Designing a minibinder against a Methanosarcina siciliae glycosyltransferase

The site on this glycosyltransferase, whose sequence here may be a single domain, poses a problem of mixed chemistry. Its helices present aliphatic and aromatic side chains near charged ones, so a binder must cover greasy surface without burying polar groups unpaired. All structures here are computed, and each change in binding is a prediction scored on the modelled interface, not a measurement.

Target sequence: MIFVSVGFHDQGFERLIKKMDEIAGKINEKVIMQIGHTNYTPKNAEFFRFKDSDEDIKYLCHEARVVVTHGGMSIMTALEQGTPVVAVPRLKKYGEHTNDHQIDIINQLIKENKITAVYDVDQIEDKLNNAGTILDAISMNNGQIVSFLRNWIQKLVI

Starting binder, 78 residues: SRRLREGVLFMVKYLKVRKFNGADPDDLADGVKVVAEFLREVGDPKLMNAQKSDLRDFADYLKDKSPKGAAEIEALLN

A model of the two together, with the target as the first chain:
Amino acid sequence: MIFVSVGFHDQGFERLIKKMDEIAGKINEKVIMQIGHTNYTPKNAEFFRFKDSDEDIKYLCHEARVVVTHGGMSIMTALEQGTPVVAVPRLKKYGEHTNDHQIDIINQLIKENKITAVYDVDQIEDKLNNAGTILDAISMNNGQIVSFLRNWIQKLVI
Amino acid sequence: SRRLREGVLFMVKYLKVRKFNGADPDDLADGVKVVAEFLREVGDPKLMNAQKSDLRDFADYLKDKSPKGAAEIEALLN
Repeated sequence: MIFVSVGFHDQGFERLIKKMDEIAGKINEKVIMQIGHTNYTPKNAEFFRFKDSDEDIKYLCHEARVVVTHGGMSIMTALEQGTPVVAVPRLKKYGEHTNDHQIDIINQLIKENKITAVYDVDQIEDKLNNAGTILDAISMNNGQIVSFLRNWIQKLVI
Repeated sequence: SRRLREGVLFMVKYLKVRKFNGADPDDLADGVKVVAEFLREVGDPKLMNAQKSDLRDFADYLKDKSPKGAAEIEALLN
């Protein structure tokens, strides 16, 4: 499942939501979108505007294999759940309001190889296929799966 | 307990990431078996039932790629 989140900004995020709806129509994977104030209504994906509880968003981030988001709390929530993030920052050239602090946070996370950023929405589908995780530094191409899990279980039951 | 639930959820997420990144199917199957065996040893029906859908999705993915591993996973879920 892919979870898309654009937060609470009153402008919405049509550029991202329209592109993800197009992708949802092309793929067999389930897409769930938090569209917030976005006027465009998805045709090919489940959507909602807002949830009553942050726990509902946390659950969606947890269940997702990848989170696609503009930024904000959804990045941190997904990283906490060990879920890969494709960040699509709002851009002033499209009339999309953005916060300089959010841009700085996104740039730092990119430098740390913790998230993937996409500025051109035509690149999103490729990045969804190659999305990394906070686990990339641990084991993506390395180590024995069984040894990692057994060590984790040992720590869990102590 | 909450700690056990969160720890199992992390292991399932780890396996999803390894699958997405092209882990060897036999290694992936062995990993899924470790989680399924742990869930059986814990013996908590709520914890097992919460993960069954994801573990069956792994078995279905592995049917063509690690048939023996897929069958062993299915047996652990019954």

At the start, binder helix 1 lays F10, M11 and Y14 across target F148, L149 and W152, while helix 2 adds V34 and F38. Every swap is in the binder, and each mutant is compared with the current lead, initially this starting design.

1. F10->Y with V34->R is inferior by the score. In helix 1, F10 rests against target L135, F148 and W152; in helix 2, V34 meets target V146 and R150. The mutant cannot be placed reliably. A hydroxyl among hydrophobic residues could be responsible, as could a positive charge beside target R150.

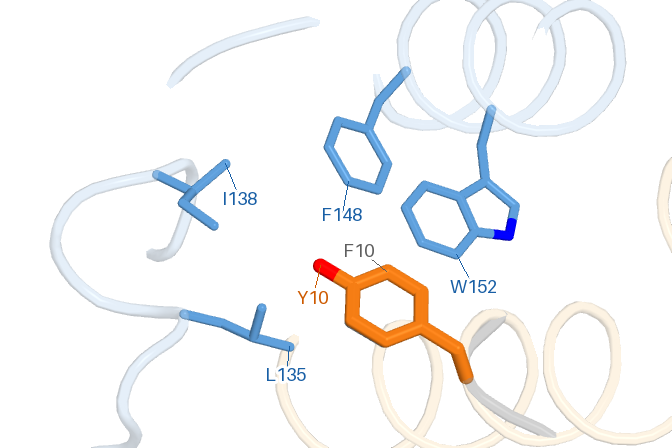
F10->Y overlaid on the earlier pose near target L135, F148 and W152, with the old side chain gray, the new one orange and target residues blue. Here and below, any dashes link polar atoms that lie close in one sampled model; some don't hold up in repeat predictions, and the text doesn't count them.

2. L9->F with K13->E, both in helix 1, scores about level, and the lead stands. L9 has no consistent partner, while K13 hydrogen-bonds to target T83 and the A64 backbone. In a shifted pose both replacements touch target M73, so new packing may offset the lost bonds.

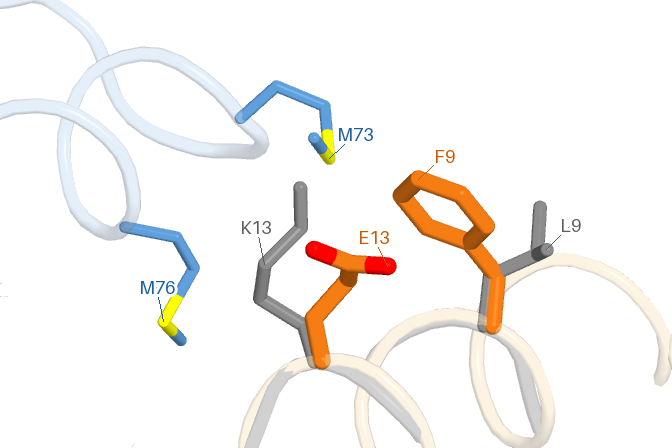
L9->F and K13->E near target M73 and M76, with the old binder overlaid on the new pose.

3. By the score, G7->V with F10->Y is far inferior. The backbone of G7, in helix 1, hydrogen-bonds to target W152, a close approach that valine may obstruct. No dependable pose emerges, as with the earlier Y10 mutant, though neither isolates the tyrosine.

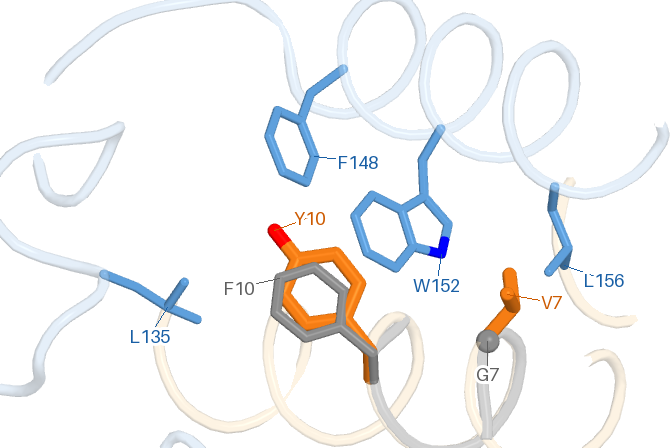
G7->V and F10->Y overlaid on the earlier pose near target F148, W152 and L156.

4. Y14->H with L15->F proves far inferior. In helix 1, Y14 covers target I145, F148 and L149, and L15 also touches target L149. The mutant's placement is uncertain. Histidine offers less hydrophobic surface, and phenylalanine may crowd its neighbours.

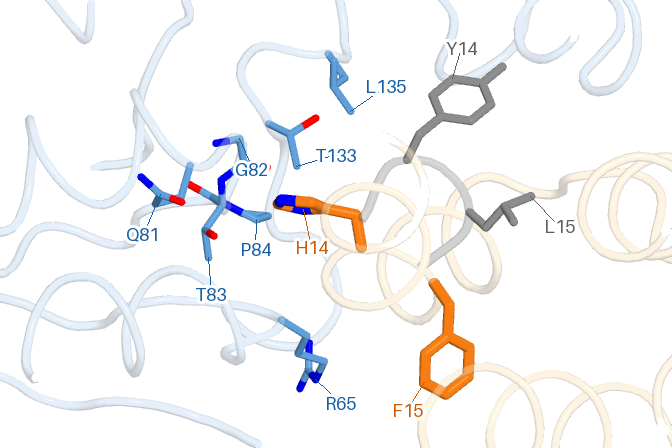
Y14->H and L15->F overlaid on the earlier pose, with target R65, T83 and L135.

5. F20->M with N21->Q is far superior by the score, and both swaps enter the current lead. Neither original helix 1 residue holds a steady contact; now M20 lies against target E80 and Q21 against target M140. The pose shifts, bringing binder L9 and F10 onto target M73 and taking F10 off target L135. Flexible side chains may permit this seating, but the credit is shared.

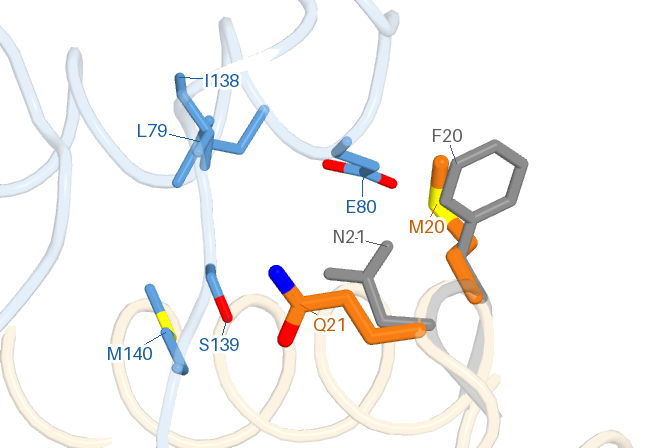
F20->M and N21->Q near target E80 and M140, with the old binder overlaid on the new pose.

6. A23->G with V35->L scores as far inferior. Loop residue A23 grazes target N142 and I145, and V35 in helix 2 grazes target L149; neither replacement keeps a contact. The pose moves, and binder L9 and F10 leave target M73. A looser loop or altered helix packing might explain this.

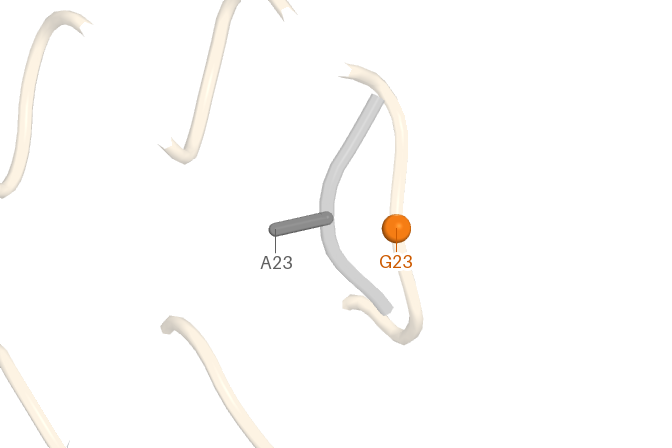
A23->G with the old binder overlaid on the new pose, and no target residue near enough to draw.

7. Combining L9->R with M20->F gives a far inferior score. L9 touches target D54 and M73, whereas R9 hydrogen-bonds to target Q81, and the restored F20 loses the target E80 contact. In the shifted pose binder F10 leaves target G72, M73 and M76, suggesting that one new bond cannot replace this packing.

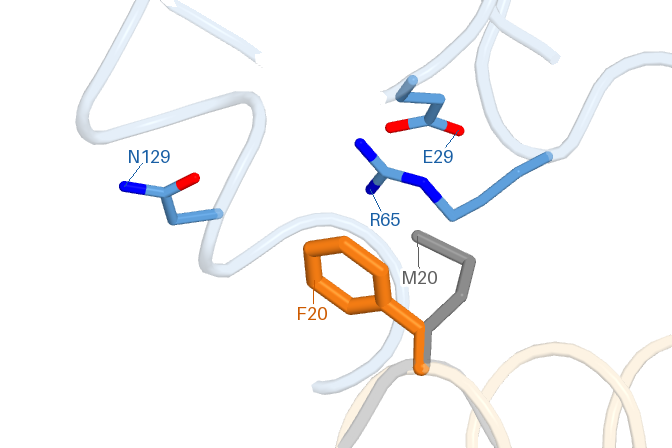
M20->F with target E29, R65 and N129, and the old binder overlaid on the new pose.

8. E6->V with M11->V is far inferior. In helix 1, E6 leans on target F8 and M73, and M11 reaches target L149, W152 and I153. The model finds no trustworthy arrangement. Valine is shorter than either and less suited to helices, so both reach and stability may suffer.

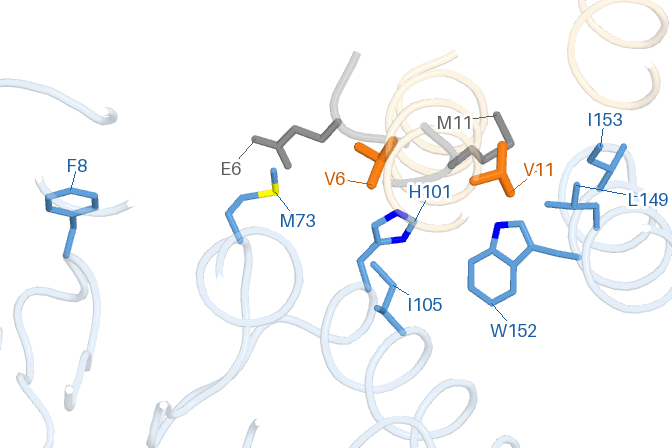
E6->V and M11->V near target F8, M73, L149 and W152.

9. The score rates E6->D with Y14->R far inferior, and the pose is unresolved. Aspartate shortens the side chain touching target F8 and M73. Arginine puts a charge where the Y14 ring sits among target M76, M140, I145, F148 and L149, probably a costly place to bury one.

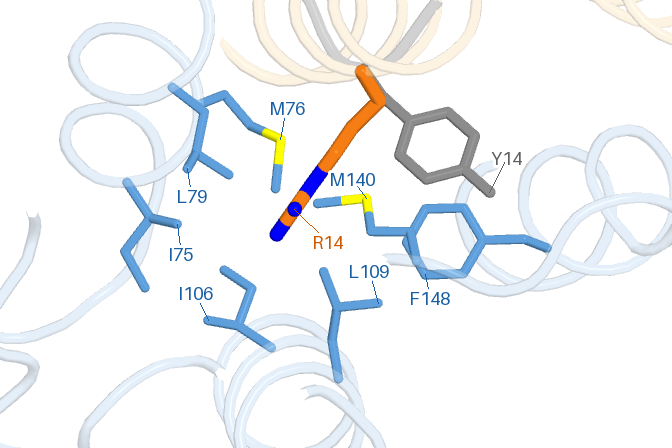
Y14->R overlaid on the earlier pose near target M76, M140 and F148.

10. K16->L with F38->Y comes out far inferior, with no reliable placement. K16, in helix 1, forms a salt bridge with target E80, although it also lies near target K58. F38, in helix 2, covers target I153, L156 and V157. Removing the ion pair or adding a hydroxyl to that greasy patch could each be harmful.

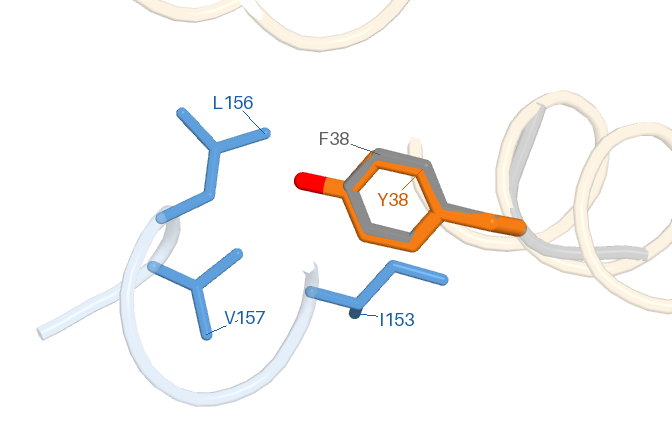
F38->Y overlaid on the earlier pose near target I153, L156 and V157.

11. R2->L with R18->Q, both in helix 1, is far inferior by the score. R2 touches target F8 and pairs with target D10, while L2 holds nothing. R18 hydrogen-bonds to the target backbone at M140 and N141; Q18 keeps only its contact with target I145. Arginine's reach and hydrogen-bond donors are plausibly missed.

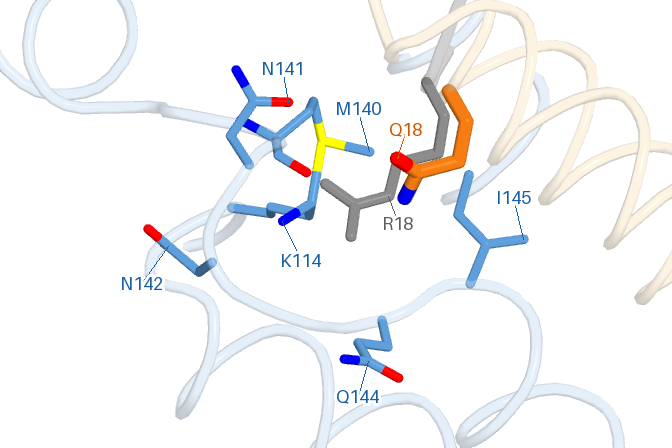
R18->Q near target M140, N141 and I145.

12. K16->R with V42->I is superior by the score and becomes the current lead, keeping both swaps. R16 retains the salt bridge to target E80 and also lies against it, as binder K13 now does, while the like-charge approach to target K58 disappears. Position 42 in helix 2 has no steady target contact either way. The contacts point to arginine, but isoleucine could help indirectly.

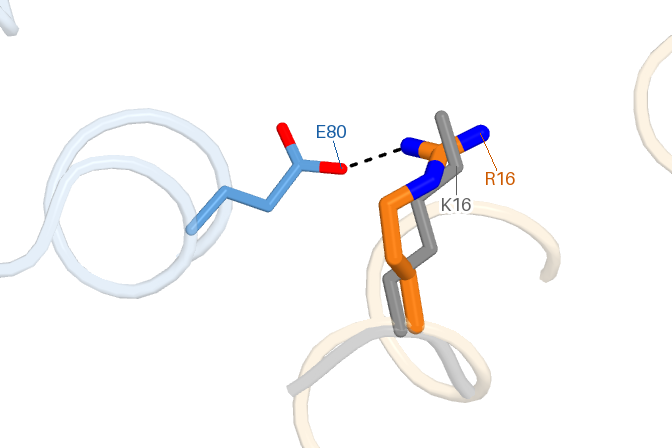
K16->R beside target E80.

13. A23->E with D27->Q is far inferior. Loop position 23 and helix 2 position 27 only skim the target around G143 and I145, before and after. Elsewhere, binder K13 loses its salt bridge to target D54 and hydrogen bond to target T77, which new bonds to target E112 apparently cannot replace.

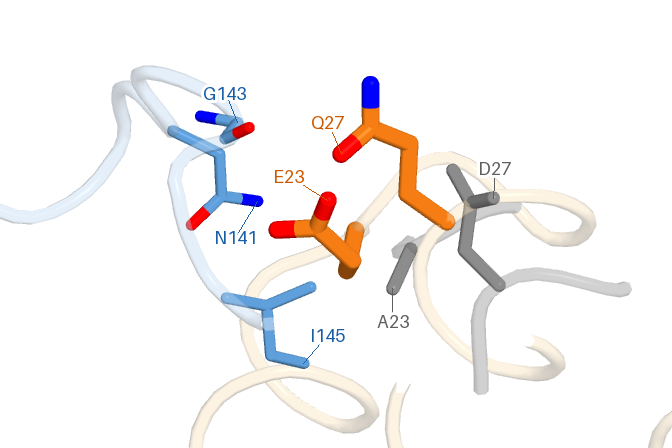
A23->E and D27->Q near target N141, G143 and I145.

14. For L4->M with A23->E, the score is far inferior. M4 in helix 1 keeps leucine's contact with target L156, and E23 settles against target I145. Binder K13 loses target T77 and Q21 loses its packing with target I138, so the cost may lie away from the swaps.

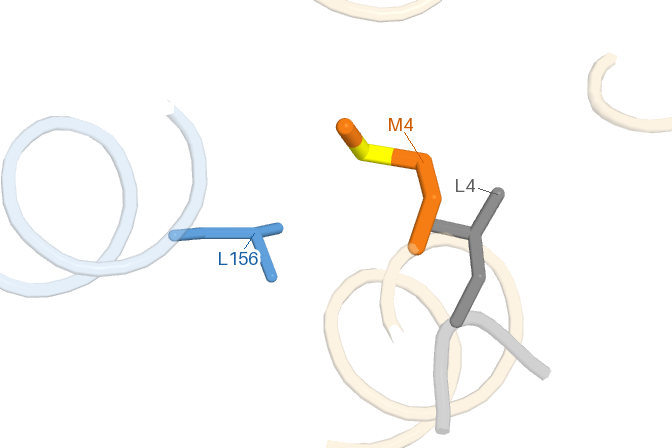
L4->M beside target L156.

15. L4->M with L9->M also scores as far inferior. The target L156 contact survives, but M9 only brushes target M73, where leucine sits firmly. Binder K13 loses target D54 and T77, suggesting that even conservative swaps can unsettle helix 1.

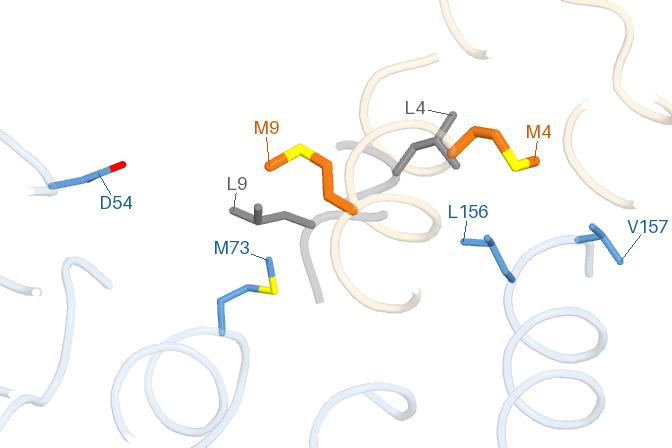
L4->M and L9->M near target M73 and L156.

16. D27->Q with D57->E turns out far inferior. Q27 still grazes target I145, and position 57 in helix 3 has no regular target partner. These local contacts explain little, though binder K13 again loses target D54 and T77, and F10 leaves target G72.

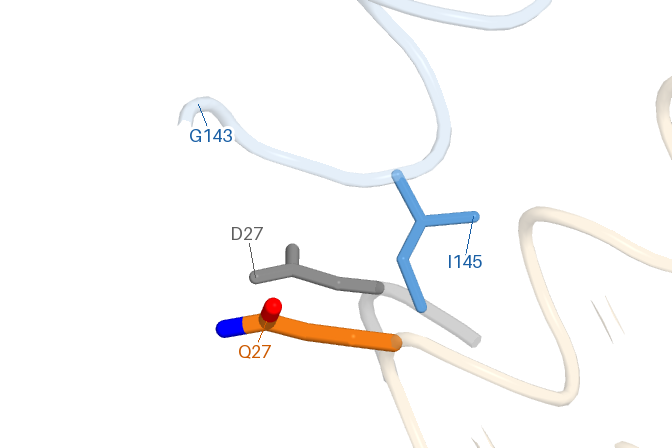
D27->Q near target G143 and I145.

17. By the score, R3->I with L9->M is far inferior. R3, in helix 1, hydrogen-bonds to the target backbone at K155 and L156; isoleucine's side chain cannot, and hardly reaches target L156. M9 keeps target M73 here, so the lost bonds are the likelier cause.

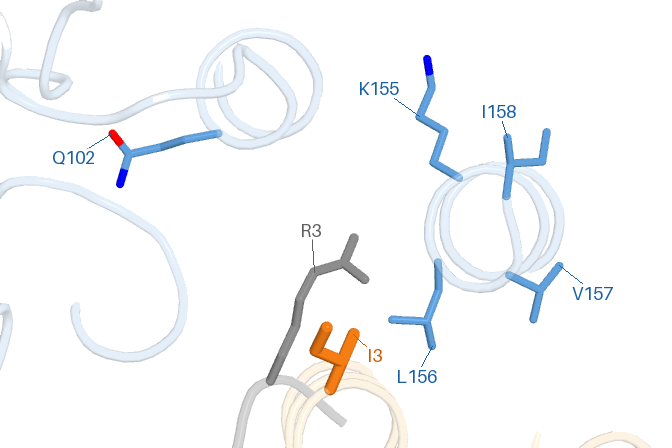
R3->I near target K155, L156 and I158.

18. L15->Y with R16->Y is far inferior. Y15 makes only glancing contact with target V146 and L149, where leucine sits against the latter, and Y16 gives up the salt bridge to target E80. The binder adopts a different pose, perhaps through added bulk and lost charge together.

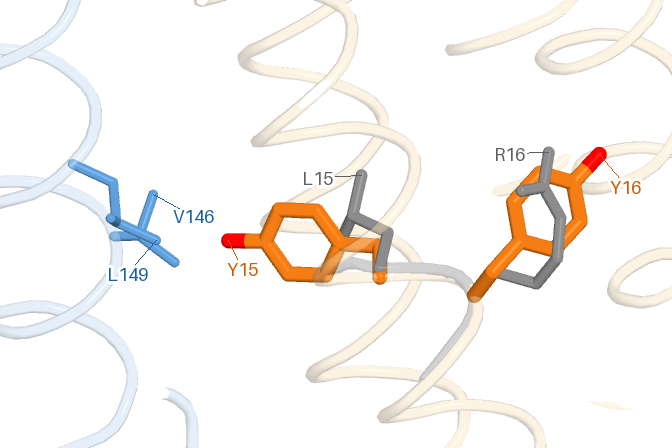
L15->Y and R16->Y with target V146 and L149, and the old binder overlaid on the new pose.

19. R18->L with Q21->M yields a far inferior score. L18 keeps target I145 but loses target M140. M21 touches target K114, abandoning glutamine's hydrogen bond to the target I138 backbone, and binder K13 loses target D54 and T77. This end of helix 1 seems to need polar tips.

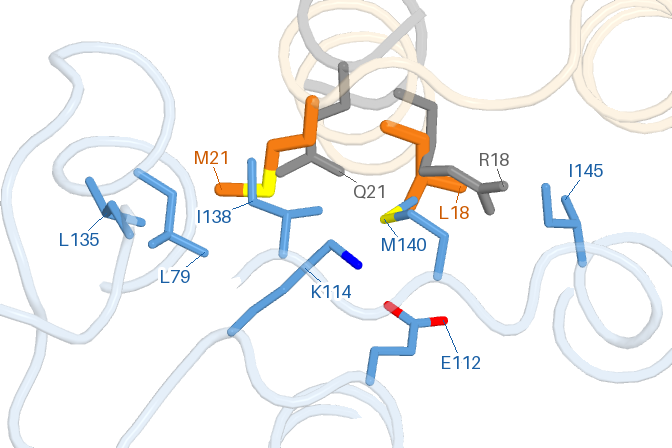
R18->L and Q21->M near target K114, I138, M140 and I145.

The best design is mutant 12, carrying K16->R, F20->M, N21->Q and V42->I. It is far superior to the start by the score, and its interface is predicted with confidence.

Final binder: SRRLREGVLFMVKYLRVRKMQGADPDDLADGVKVVAEFLREIGDPKLMNAQKSDLRDFADYLKDKSPKGAAEIEALLN

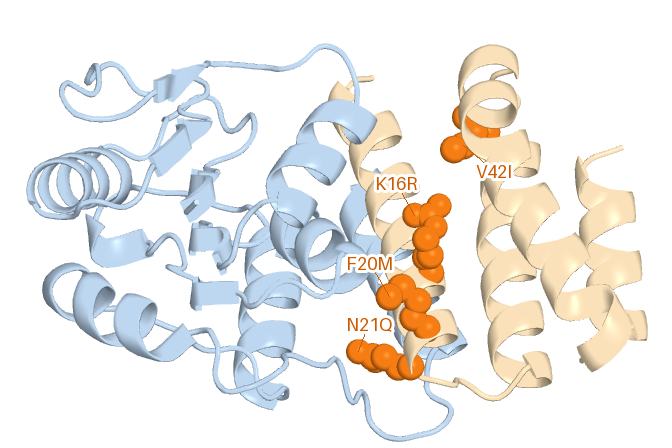
The final complex, with the target pale blue, the binder pale orange and side chains changed from the start as orange spheres.

The predictions favor a hydrophobic face on binder helix 1. L9, F10, M11, Y14 and L15 cover target M73, M76, F148, L149 and W152, with G7 allowing a close approach and F38 from helix 2 covering target I153, L156 and V157. Around this core they favor long side chains: K13 and R16 paired with target D54 and E80, flexible M20 against target E80, R18 along target M140 and I145, and R3 and Q21 bonding to the target backbone.

They disfavor shortening core side chains, adding charge, hydroxyls or bulk among them, and replacing the polar anchors with hydrophobic residues. Peripheral swaps also deserve caution, since several accompany the loss of binder K13's bonds. Because every swap is tested in a pair, each single-position preference remains an inference.